# Binder Design Against a BRCT Domain-Containing Protein: Reading an Interface Step by Step

The target is a BRCT domain-containing protein from Gammaproteobacteria.

Target sequence: MASQKPTMILLSKTDLTEEEISQLSDAEAWQIIYSTRAKKVVDSRLQVCFTGFGTTEKNELTEMASANNFNVVKSVTKKLDFLVGGVNAGPKKLEKAEMQGVQVLTADQFKSLAETGEIPEVQVG

Starting binder, the first template: NMSAKERPEFYLKMILAFHRLLRRVRIAKARLGGRSRLLNFIERMVKREIRFYRRKFRRVKRAQ

Computed backbone of the complex, before any changes:
Amino acid sequence: MASQKPTMILLSKTDLTEEEISQLSDAEAWQIIYSTRAKKVVDSRLQVCFTGFGTTEKNELTEMASANNFNVVKSVTKKLDFLVGGVNAGPKKLEKAEMQGVQVLTADQFKSLAETGEIPEVQVG
Amino acid sequence: NMSAKERPEFYLKMILAFHRLLRRVRIAKARLGGRSRLLNFIERMVKREIRFYRRKFRRVKRAQ
Repeated sequence: MASQKPTMILLSKTDLTEEEISQLSDAEAWQIIYSTRAKKVVDSRLQVCFTGFGTTEKNELTEMASANNFNVVKSVTKKLDFLVGGVNAGPKKLEKAEMQGVQVLTADQFKSLAETGEIPEVQVG
Repeated sequence: NMSAKERPEFYLKMILAFHRLLRRVRIAKARLGGRSRLLNFIERMVKREIRFYRRKFRRVKRAQ
């Protein structure tokens, strides 16, 4: 079984499952990690989508996101990192985000993320 | 050299990566009824990494 640190890196950076990683030796795990890190990532600013806000608040949030190097996008895709929902956010868009594993935030939570790096803890049943 | 904007972005990406890992670990633990000593240990270590990168992020943000 791979040691703790390469196991954590592989789980966070790849689509490998815990079971697949458990079959790797330390050397195999580090080889995958090193080959992944050696490749240059072209770009992936964190993607955020704002939904359910009035125009003034959406513009303010968009400016904050841009100032903090977020990529503001208009749709919920699998590449979306955060969906920020206001009072008028539709339940179907929120459900789509949940099903795709997209982190859903309130406006206050987004401001806290941008200021402090806090991400709300996920409840798992 | 990372710019002042790139450094906070890097820390935030690390925080998000470990947060996603934490979610996966918690789902796996729930499926096993919480009986994996390995998954319990991984969860603790992932929480430590999140705290570490959040401290880094906050320090860089204060310097701006």

All structures here, and all changes in binding, are predictions; none has been measured.

## The first turns of helix 1

Step 1. In the binder's helix 1, Glu9 to Arg is combined with Ala17 to Arg's hydrophobic counterpart here, Ile. How does the pair compare with the template?

Result: The pair is predicted to be strongly damaging, and the template stays. In the template, Glu9 hydrogen-bonds to target Asn69, while Ala17 only grazes target Lys13. With both mutations, the model finds no dependable placement for the binder. Arg9 would bring positive charge close to target Arg45, a plausible source of repulsion, but the pair cannot show which mutation matters more.

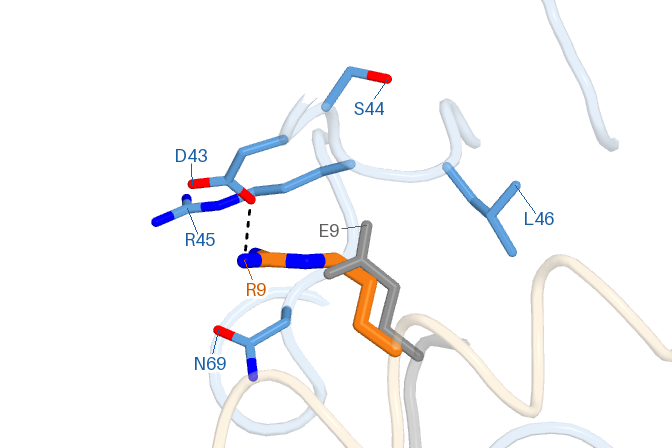
Glu9 to Arg, with the old side chain in gray, the new one in orange and target residues including Arg45, Leu46 and Asn69 in blue. Dashes in these pictures mark polar contacts in a single prediction; some don't hold up in repeat predictions, and the text doesn't count them.

Step 2. Glu9 to Ile is paired with Arg26 to His, further along helix 1. Does the binder gain or lose?

Result: Predicted binding is reduced, so the template is kept. Ile9 rests against target Asn69 but no longer hydrogen-bonds to it. His26 loses the salt bridge that Arg26 makes with target Glu121 and keeps only a slight touch on Val124. Binder His19 also loses its hydrogen bond to target Gln103. The likely cost is polar and charged pairing given up at several points, with no way to divide it between the two mutations.

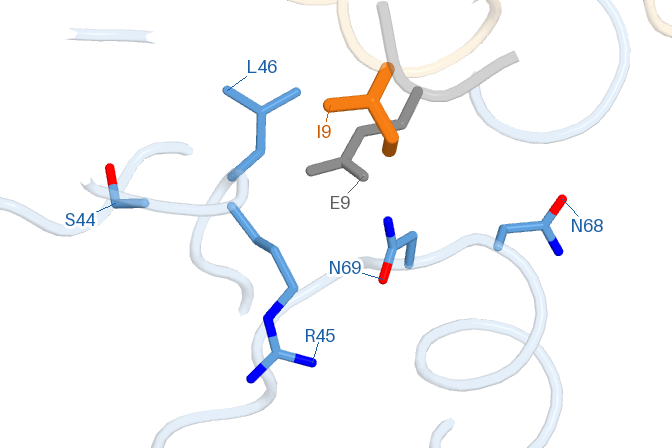
Glu9 to Ile, shown with target residues including Arg45, Leu46 and Asn69.

## Helix 2 beside target Thr116

Step 3. Phe18 to Val in helix 1 joins Arg58 to Lys in helix 2. What does the pair do?

Result: Predicted binding is essentially unchanged, and neither mutation is carried forward. Phe18 had only a marginal contact with target Met8, which Val18 lacks. Lys58 still lies against target Thr116, as Arg58 did. The binder shifts slightly: Arg54 and Lys61 gain hydrogen bonds to the backbone of target Thr116 and Ala114, while His19 loses its bond to Gln103. These gains and losses may roughly cancel.

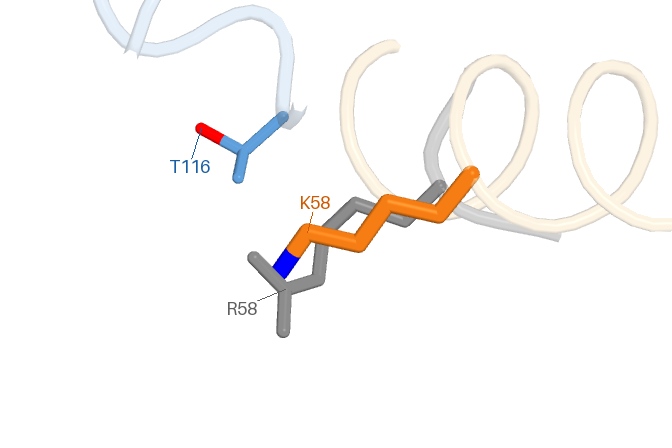
Arg58 to Lys, shown with target Thr116.

Step 4. Two helix 2 arginines are replaced together: Arg54 to Tyr and Arg58 to Leu. How does the variant rank?

Result: It ranks far lower in the predictions, and the template stands. Arg54 had rested on target Gly117 and Glu118, and Arg58 on Thr116; the model now offers no reliable pose. Tyr54 lacks the positive charge that suits a position beside Glu118, which may contribute. How much belongs to Leu58 remains open.

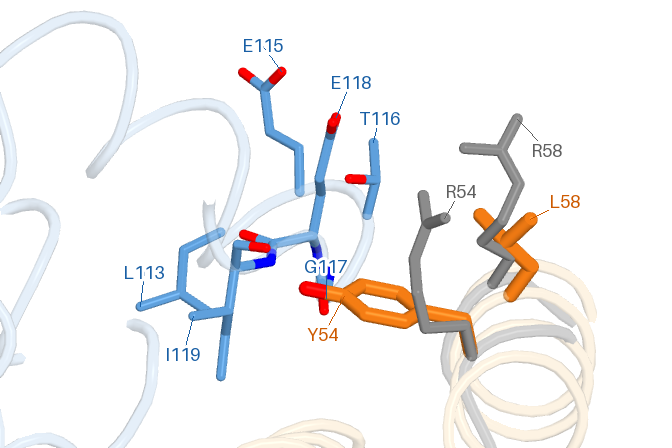
Arg54 to Tyr and Arg58 to Leu, laid onto the earlier design's pose, with target residues including Glu115, Thr116, Gly117 and Glu118.

## The charged patches at target Glu121 and Asp81

Step 5. Arg26 to Lys in helix 1 is tried with Lys47 to Arg in helix 2. Where does this leave the binder?

Result: The modelled interaction gets stronger, and both mutations enter the template. Lys26 keeps the salt bridge with target Glu121 and the contact with Val124, and adds a hydrogen bond to the backbone of Val122. Lys47 had no lasting target contact, whereas Arg47 forms its own salt bridge with Glu121. A second positive partner for that acid is a reasonable explanation, though the mutations were not tested apart.

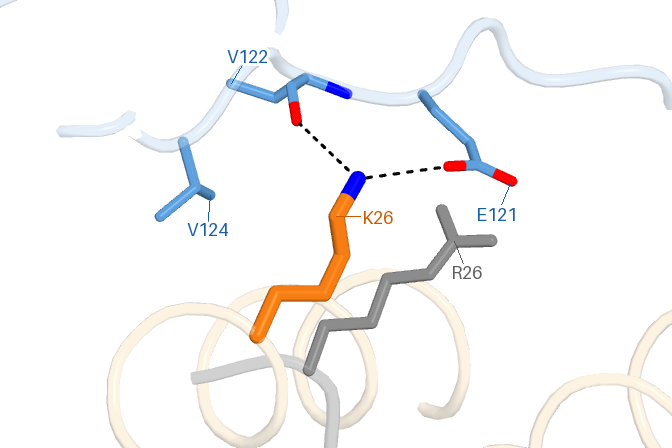
Arg26 to Lys, shown with target Glu121, Val122 and Val124.

Step 6. Arg20 to Lys in helix 1 comes with Phe41 to Val in helix 2. Is the pair an advantage, a burden or neither?

Result: It is predicted to be tolerated, with no clear change, and the template is not updated. Arg20's salt bridge with target Asp81 fades to a faint contact from Lys20, and Val41 loses Phe41's contact with target Gln4. Binder Lys13 gains a hydrogen bond to target Ser44, while Phe10 loses its contact with Val41. The contacts alone do not explain why the balance comes out level.

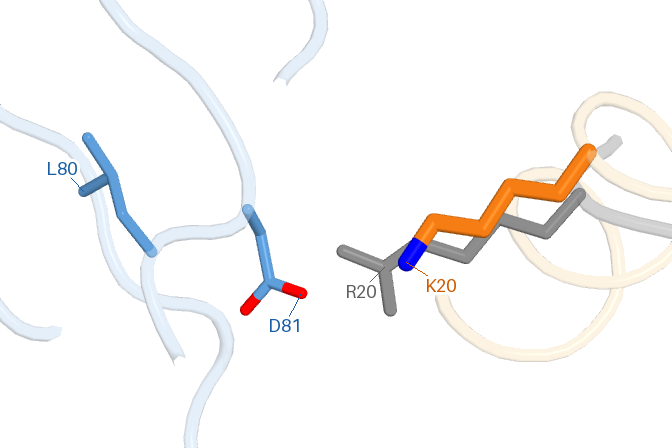
Arg20 to Lys, shown with target Leu80 and Asp81.

Step 7. Lys5 to Asn, in the loop before helix 1, is combined with Arg47 to Tyr. What follows?

Result: The variant scores below the template in the predictions, so Arg47 stays. Tyr47 still reaches target Glu121, through a hydrogen bond and direct packing, but cannot form a salt bridge. Lys26 also loses its hydrogen bond to the backbone of Val122. Losing a positive charge opposite Glu121 probably hurts; Lys5 had only a slight contact with target Asn69, which Asn5 does not keep.

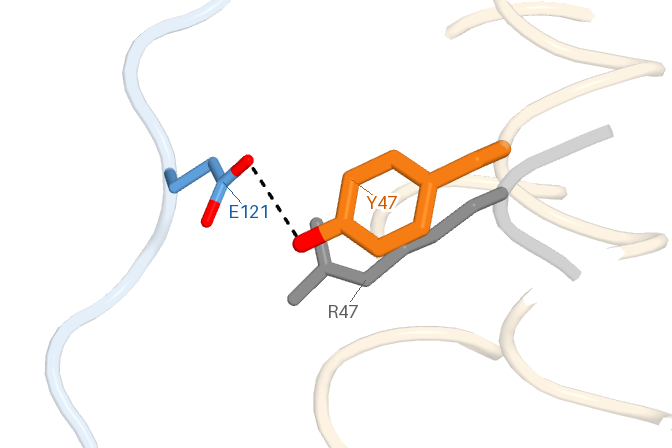
Arg47 to Tyr, shown with target Glu121.

## The hydrophobic contacts of both helices

Step 8. Helix 1 receives Leu12 to Ile and Ile27 to Ser. How does it fare?

Result: The modelled interaction gets much weaker, and the template is retained. Ile12 keeps Leu12's contacts with target Leu46 and Phe70 and even adds Leu113. Ser27, however, loses Ile27's contact with Val124. The binder shifts, and Lys13 gives up its hydrogen bond to the backbone of Ser44. A small polar side chain offers little to Val124, a possible part of the loss, but the size of the drop is not fully explained.

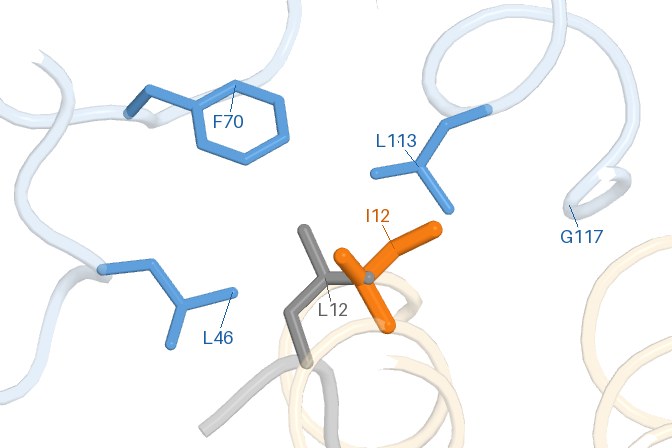
Leu12 to Ile, shown with target Leu46, Phe70, Leu113 and Gly117.

Step 9. Leu12 to Glu is joined by Phe57 to Tyr in helix 2. Can the interface accommodate them?

Result: The pair is predicted to be severely damaging, and neither mutation is kept. Leu12 normally lies against target Leu46 and Phe70, and Phe57 against Ala114, Thr116 and Gly117. With both changed, no trustworthy pose emerges. Glu12 would set a charge against hydrophobic residues, a likely problem, while the separate effect of Tyr57 is unknown.

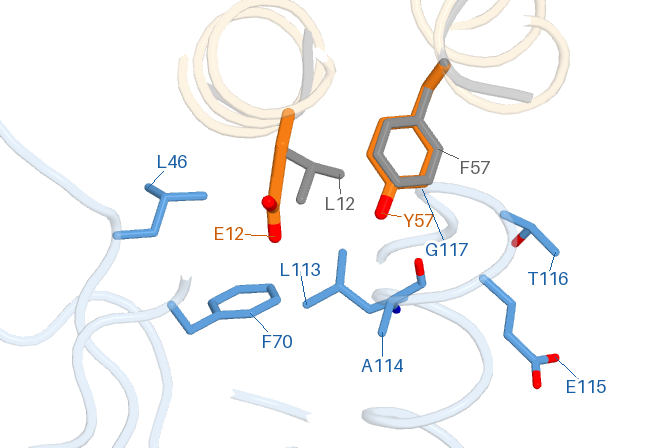
Phe57 to Tyr and Leu12 to Glu, laid onto the earlier design's pose, with target residues including Leu46, Phe70, Ala114 and Thr116.

Step 10. Glu9 to Gly and Met14 to Ser are made together in helix 1. What is the effect?

Result: Predicted binding is reduced, and the template remains as it was. By now Glu9 contacts target Arg45 as well as hydrogen-bonding to Asn69; Gly9 has no side chain to do either. Met14's light touch on target Lys13 also disappears, and the binder moves. The lost contacts at position 9 are a plausible cause, though Ser14 may contribute.

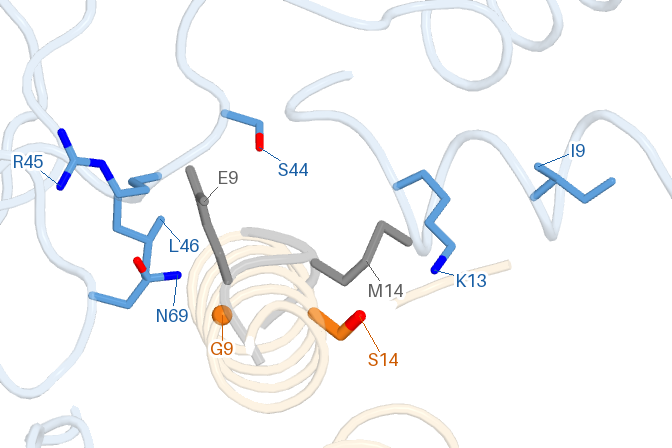
Glu9 to Gly and Met14 to Ser, shown with target residues including Lys13, Arg45, Leu46 and Asn69.

## Position 26 and its surroundings

Step 11. Lys26 to Asp is paired with Tyr53 to Arg in helix 2. How does the variant compare?

Result: It ranks lower in the predictions, and the template is unchanged. Asp26 makes none of Lys26's contacts with target Glu121, Val122 and Val124. Arg53 loses Tyr53's hydrogen bond to target Arg37. The binder shifts, with small contacts gained and lost elsewhere. Putting a negative charge where a positive one had paired with Glu121 probably hurts, but Arg53 may share the blame.

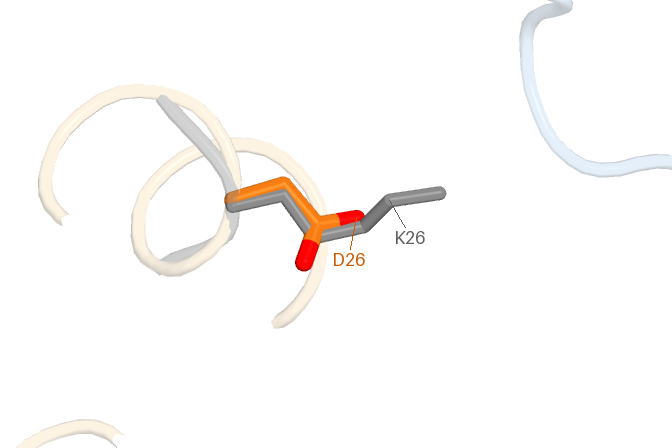
Lys26 to Asp, with the old binder laid onto the new pose and no target residue close enough to be drawn.

Step 12. Leu21 to Phe accompanies Lys26 to Glu, both in helix 1. What do the predictions say?

Result: They place the variant far below the template, which is kept. Glu26 sits close to target Glu121, so like charges face each other where a salt bridge had been. Phe21 loses Leu21's contacts with target Leu11 and Ser12, and Arg54 loses its hydrogen bond to the backbone of Thr116. Charge repulsion is a likely contributor, not a proven sole cause.

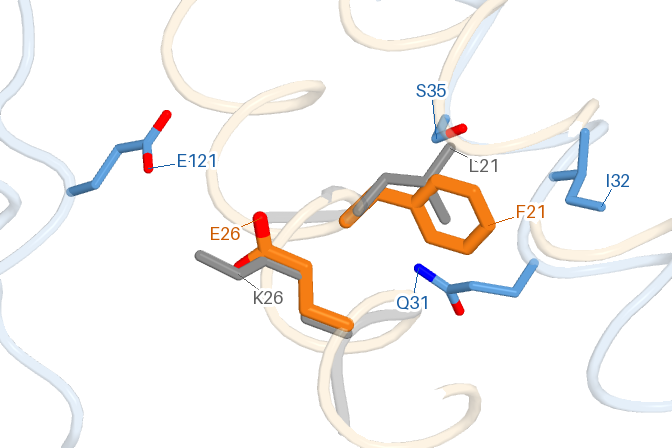
Leu21 to Phe and Lys26 to Glu, with the old binder laid onto the new pose and target Gln31, Ile32, Ser35 and Glu121 drawn.

Step 13. Glu9 to Thr is combined with Lys26 to Arg, which restores the starting residue at position 26. Is this pair favorable?

Result: It is predicted to be advantageous, and both mutations join the template. Thr9 keeps the hydrogen bond to target Asn69 but drops the contacts with Arg45. Arg26 reproduces all of Lys26's contacts: the salt bridge with Glu121, the hydrogen bond to the backbone of Val122 and the packing against Val124. The contact changes show no clear source for the improvement.

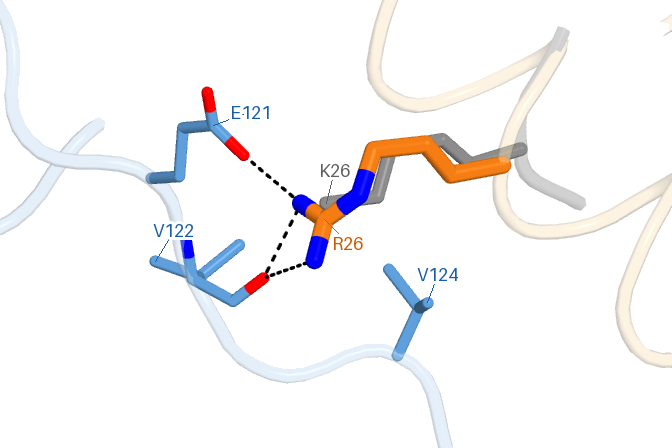
Lys26 to Arg, shown with target Glu121, Val122 and Val124.

## The center of helix 1 and the outer positions

Step 14. At the middle of helix 1, Leu16 to Asp is made with His19 to Ile. What becomes of the interface?

Result: Predicted binding is greatly reduced, and the template holds. Asp16 still touches target Phe82 but lies near Asp81, another negative charge. Ile19 keeps a contact with Ile119 but loses His19's hydrogen bonds to Gln103 and to the backbone of Pro120. The salt bridges from Arg20 to Asp81 and from Arg26 to Glu121 vanish too. Repulsion at Asp81 is a probable factor, alongside the lost polar contacts.

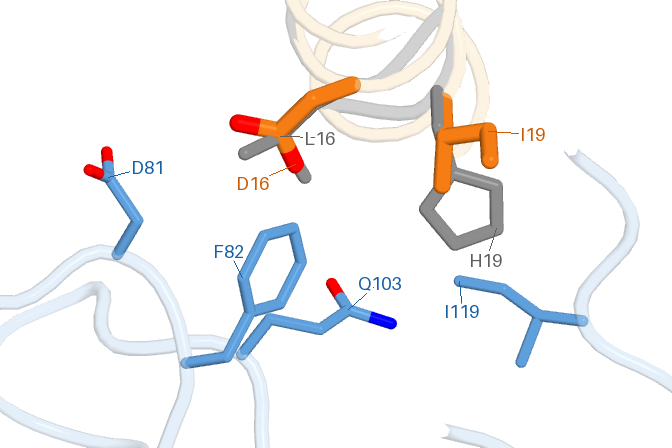
Leu16 to Asp and His19 to Ile, with the old binder laid onto the new pose and target Asp81, Phe82, Gln103 and Ile119 drawn.

Step 15. Lys5 to Asp, before helix 1, is tested with Arg58 to Met in helix 2. Does the ranking move?

Result: Hardly; the pair is predicted to be tolerated and is not adopted. Asp5 has the same slight contact with target Asn69 as Lys5, and Met58 still rests against Thr116. Phe57 gains a contact with Glu115. Position 58 may need reach more than charge, since Met supplies a long side chain without one.

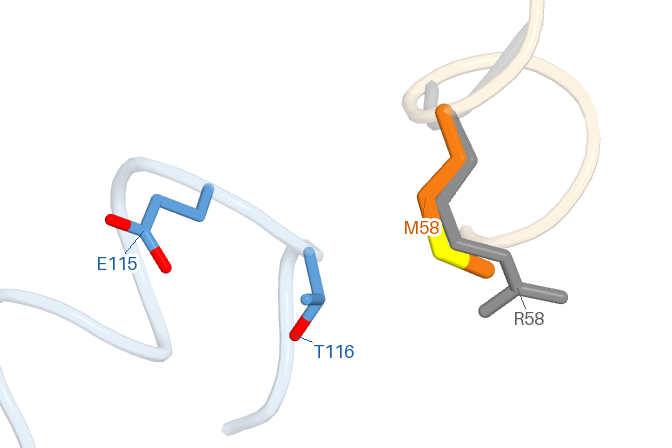
Arg58 to Met, with the old binder laid onto the new pose and target Glu115 and Thr116 drawn.

Step 16. Lys5 to Asp appears again, now with Ile42 to Met in helix 2. Where does the variant land?

Result: It lands level with the template in predicted binding, so nothing is carried forward. Asp5 again has only a slight contact with Asn69, and position 42 has no lasting target contact before or after. Lys13 gains a contact with target Ser44. With so little altered at the interface, a flat result is unsurprising.

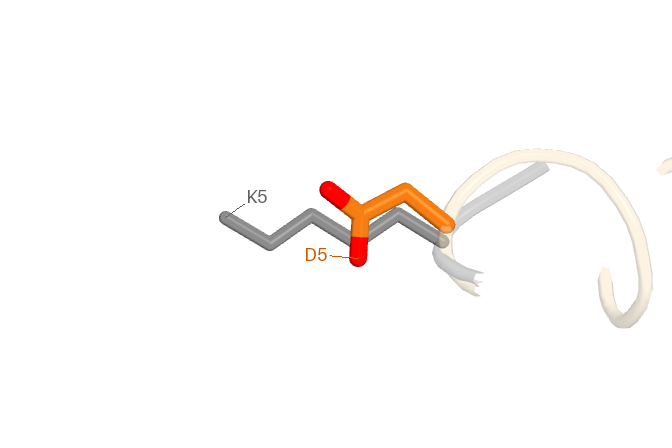
Lys5 to Asp, with no target residue close enough to be drawn.

Step 17. Leu16 to Met in helix 1 is coupled with Phe57 to Lys in helix 2. How does the template compare?

Result: The template ranks far higher in the predictions and is kept. Leu16 lies against target Asp81, Phe82 and Ile119, and Phe57 against Ala114, Thr116 and Gly117; the variant has no dependable pose. Lys57 replaces a large aromatic surface with a charged chain, a likely loss. Whether Met16 would be acceptable alone is unresolved.

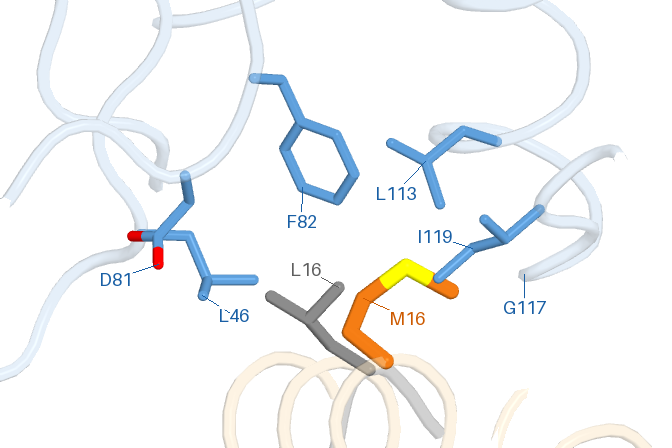
Leu16 to Met, laid onto the earlier design's pose, with target residues including Asp81, Phe82, Gly117 and Ile119.

## The final binder

The best design is the template from step 13. It differs from the start by Glu9 to Thr and Lys47 to Arg, with Arg26 back in place, and its predicted binding ranks far above the start.

Final binder: NMSAKERPTFYLKMILAFHRLLRRVRIAKARLGGRSRLLNFIERMVRREIRFYRRKFRRVKRAQ

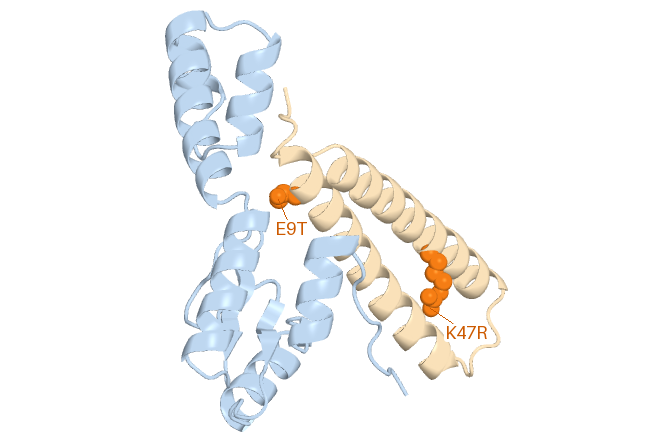
The whole final complex, with the target in pale blue, the binder in pale orange and the side chains that differ from the start as orange spheres.

## What this target wants from a binder

The predictions favor a hydrophobic center flanked by well-placed positive charge. In helix 1, Leu12 meets target Leu46 and Phe70, Ile15 meets Gly117 and Ile119, Leu16 meets Phe82 and Ile119, and Ile27 meets Val124. In helix 2, Phe57 covers Ala114, Thr116 and Gly117. Acidic replacements at 12 and 16 and Lys at 57 all belong to strongly damaging pairs, so charge there is best avoided.

Around target Glu121, positions 26 and 47 favor positive side chains. Arg and Lys both serve at 26; His, Asp and Glu all appear in weaker variants. At 47, Arg is preferred over Tyr in the pairs tested. Arg20 faces Asp81, but Lys seems acceptable there.

Position 9 favors a small polar residue such as Thr, which keeps the bond to Asn69; Arg, Ile and Gly all fall in lower-ranked pairs. His19 is worth keeping for its polar contacts, and Arg54 for its place beside Thr116 and Glu118, though neither was tested alone. Position 58 accepts Lys or Met, and positions 5 and 42 offer freedom because they touch the target little or not at all.

Since every step changed two residues, these are leanings, not isolated effects.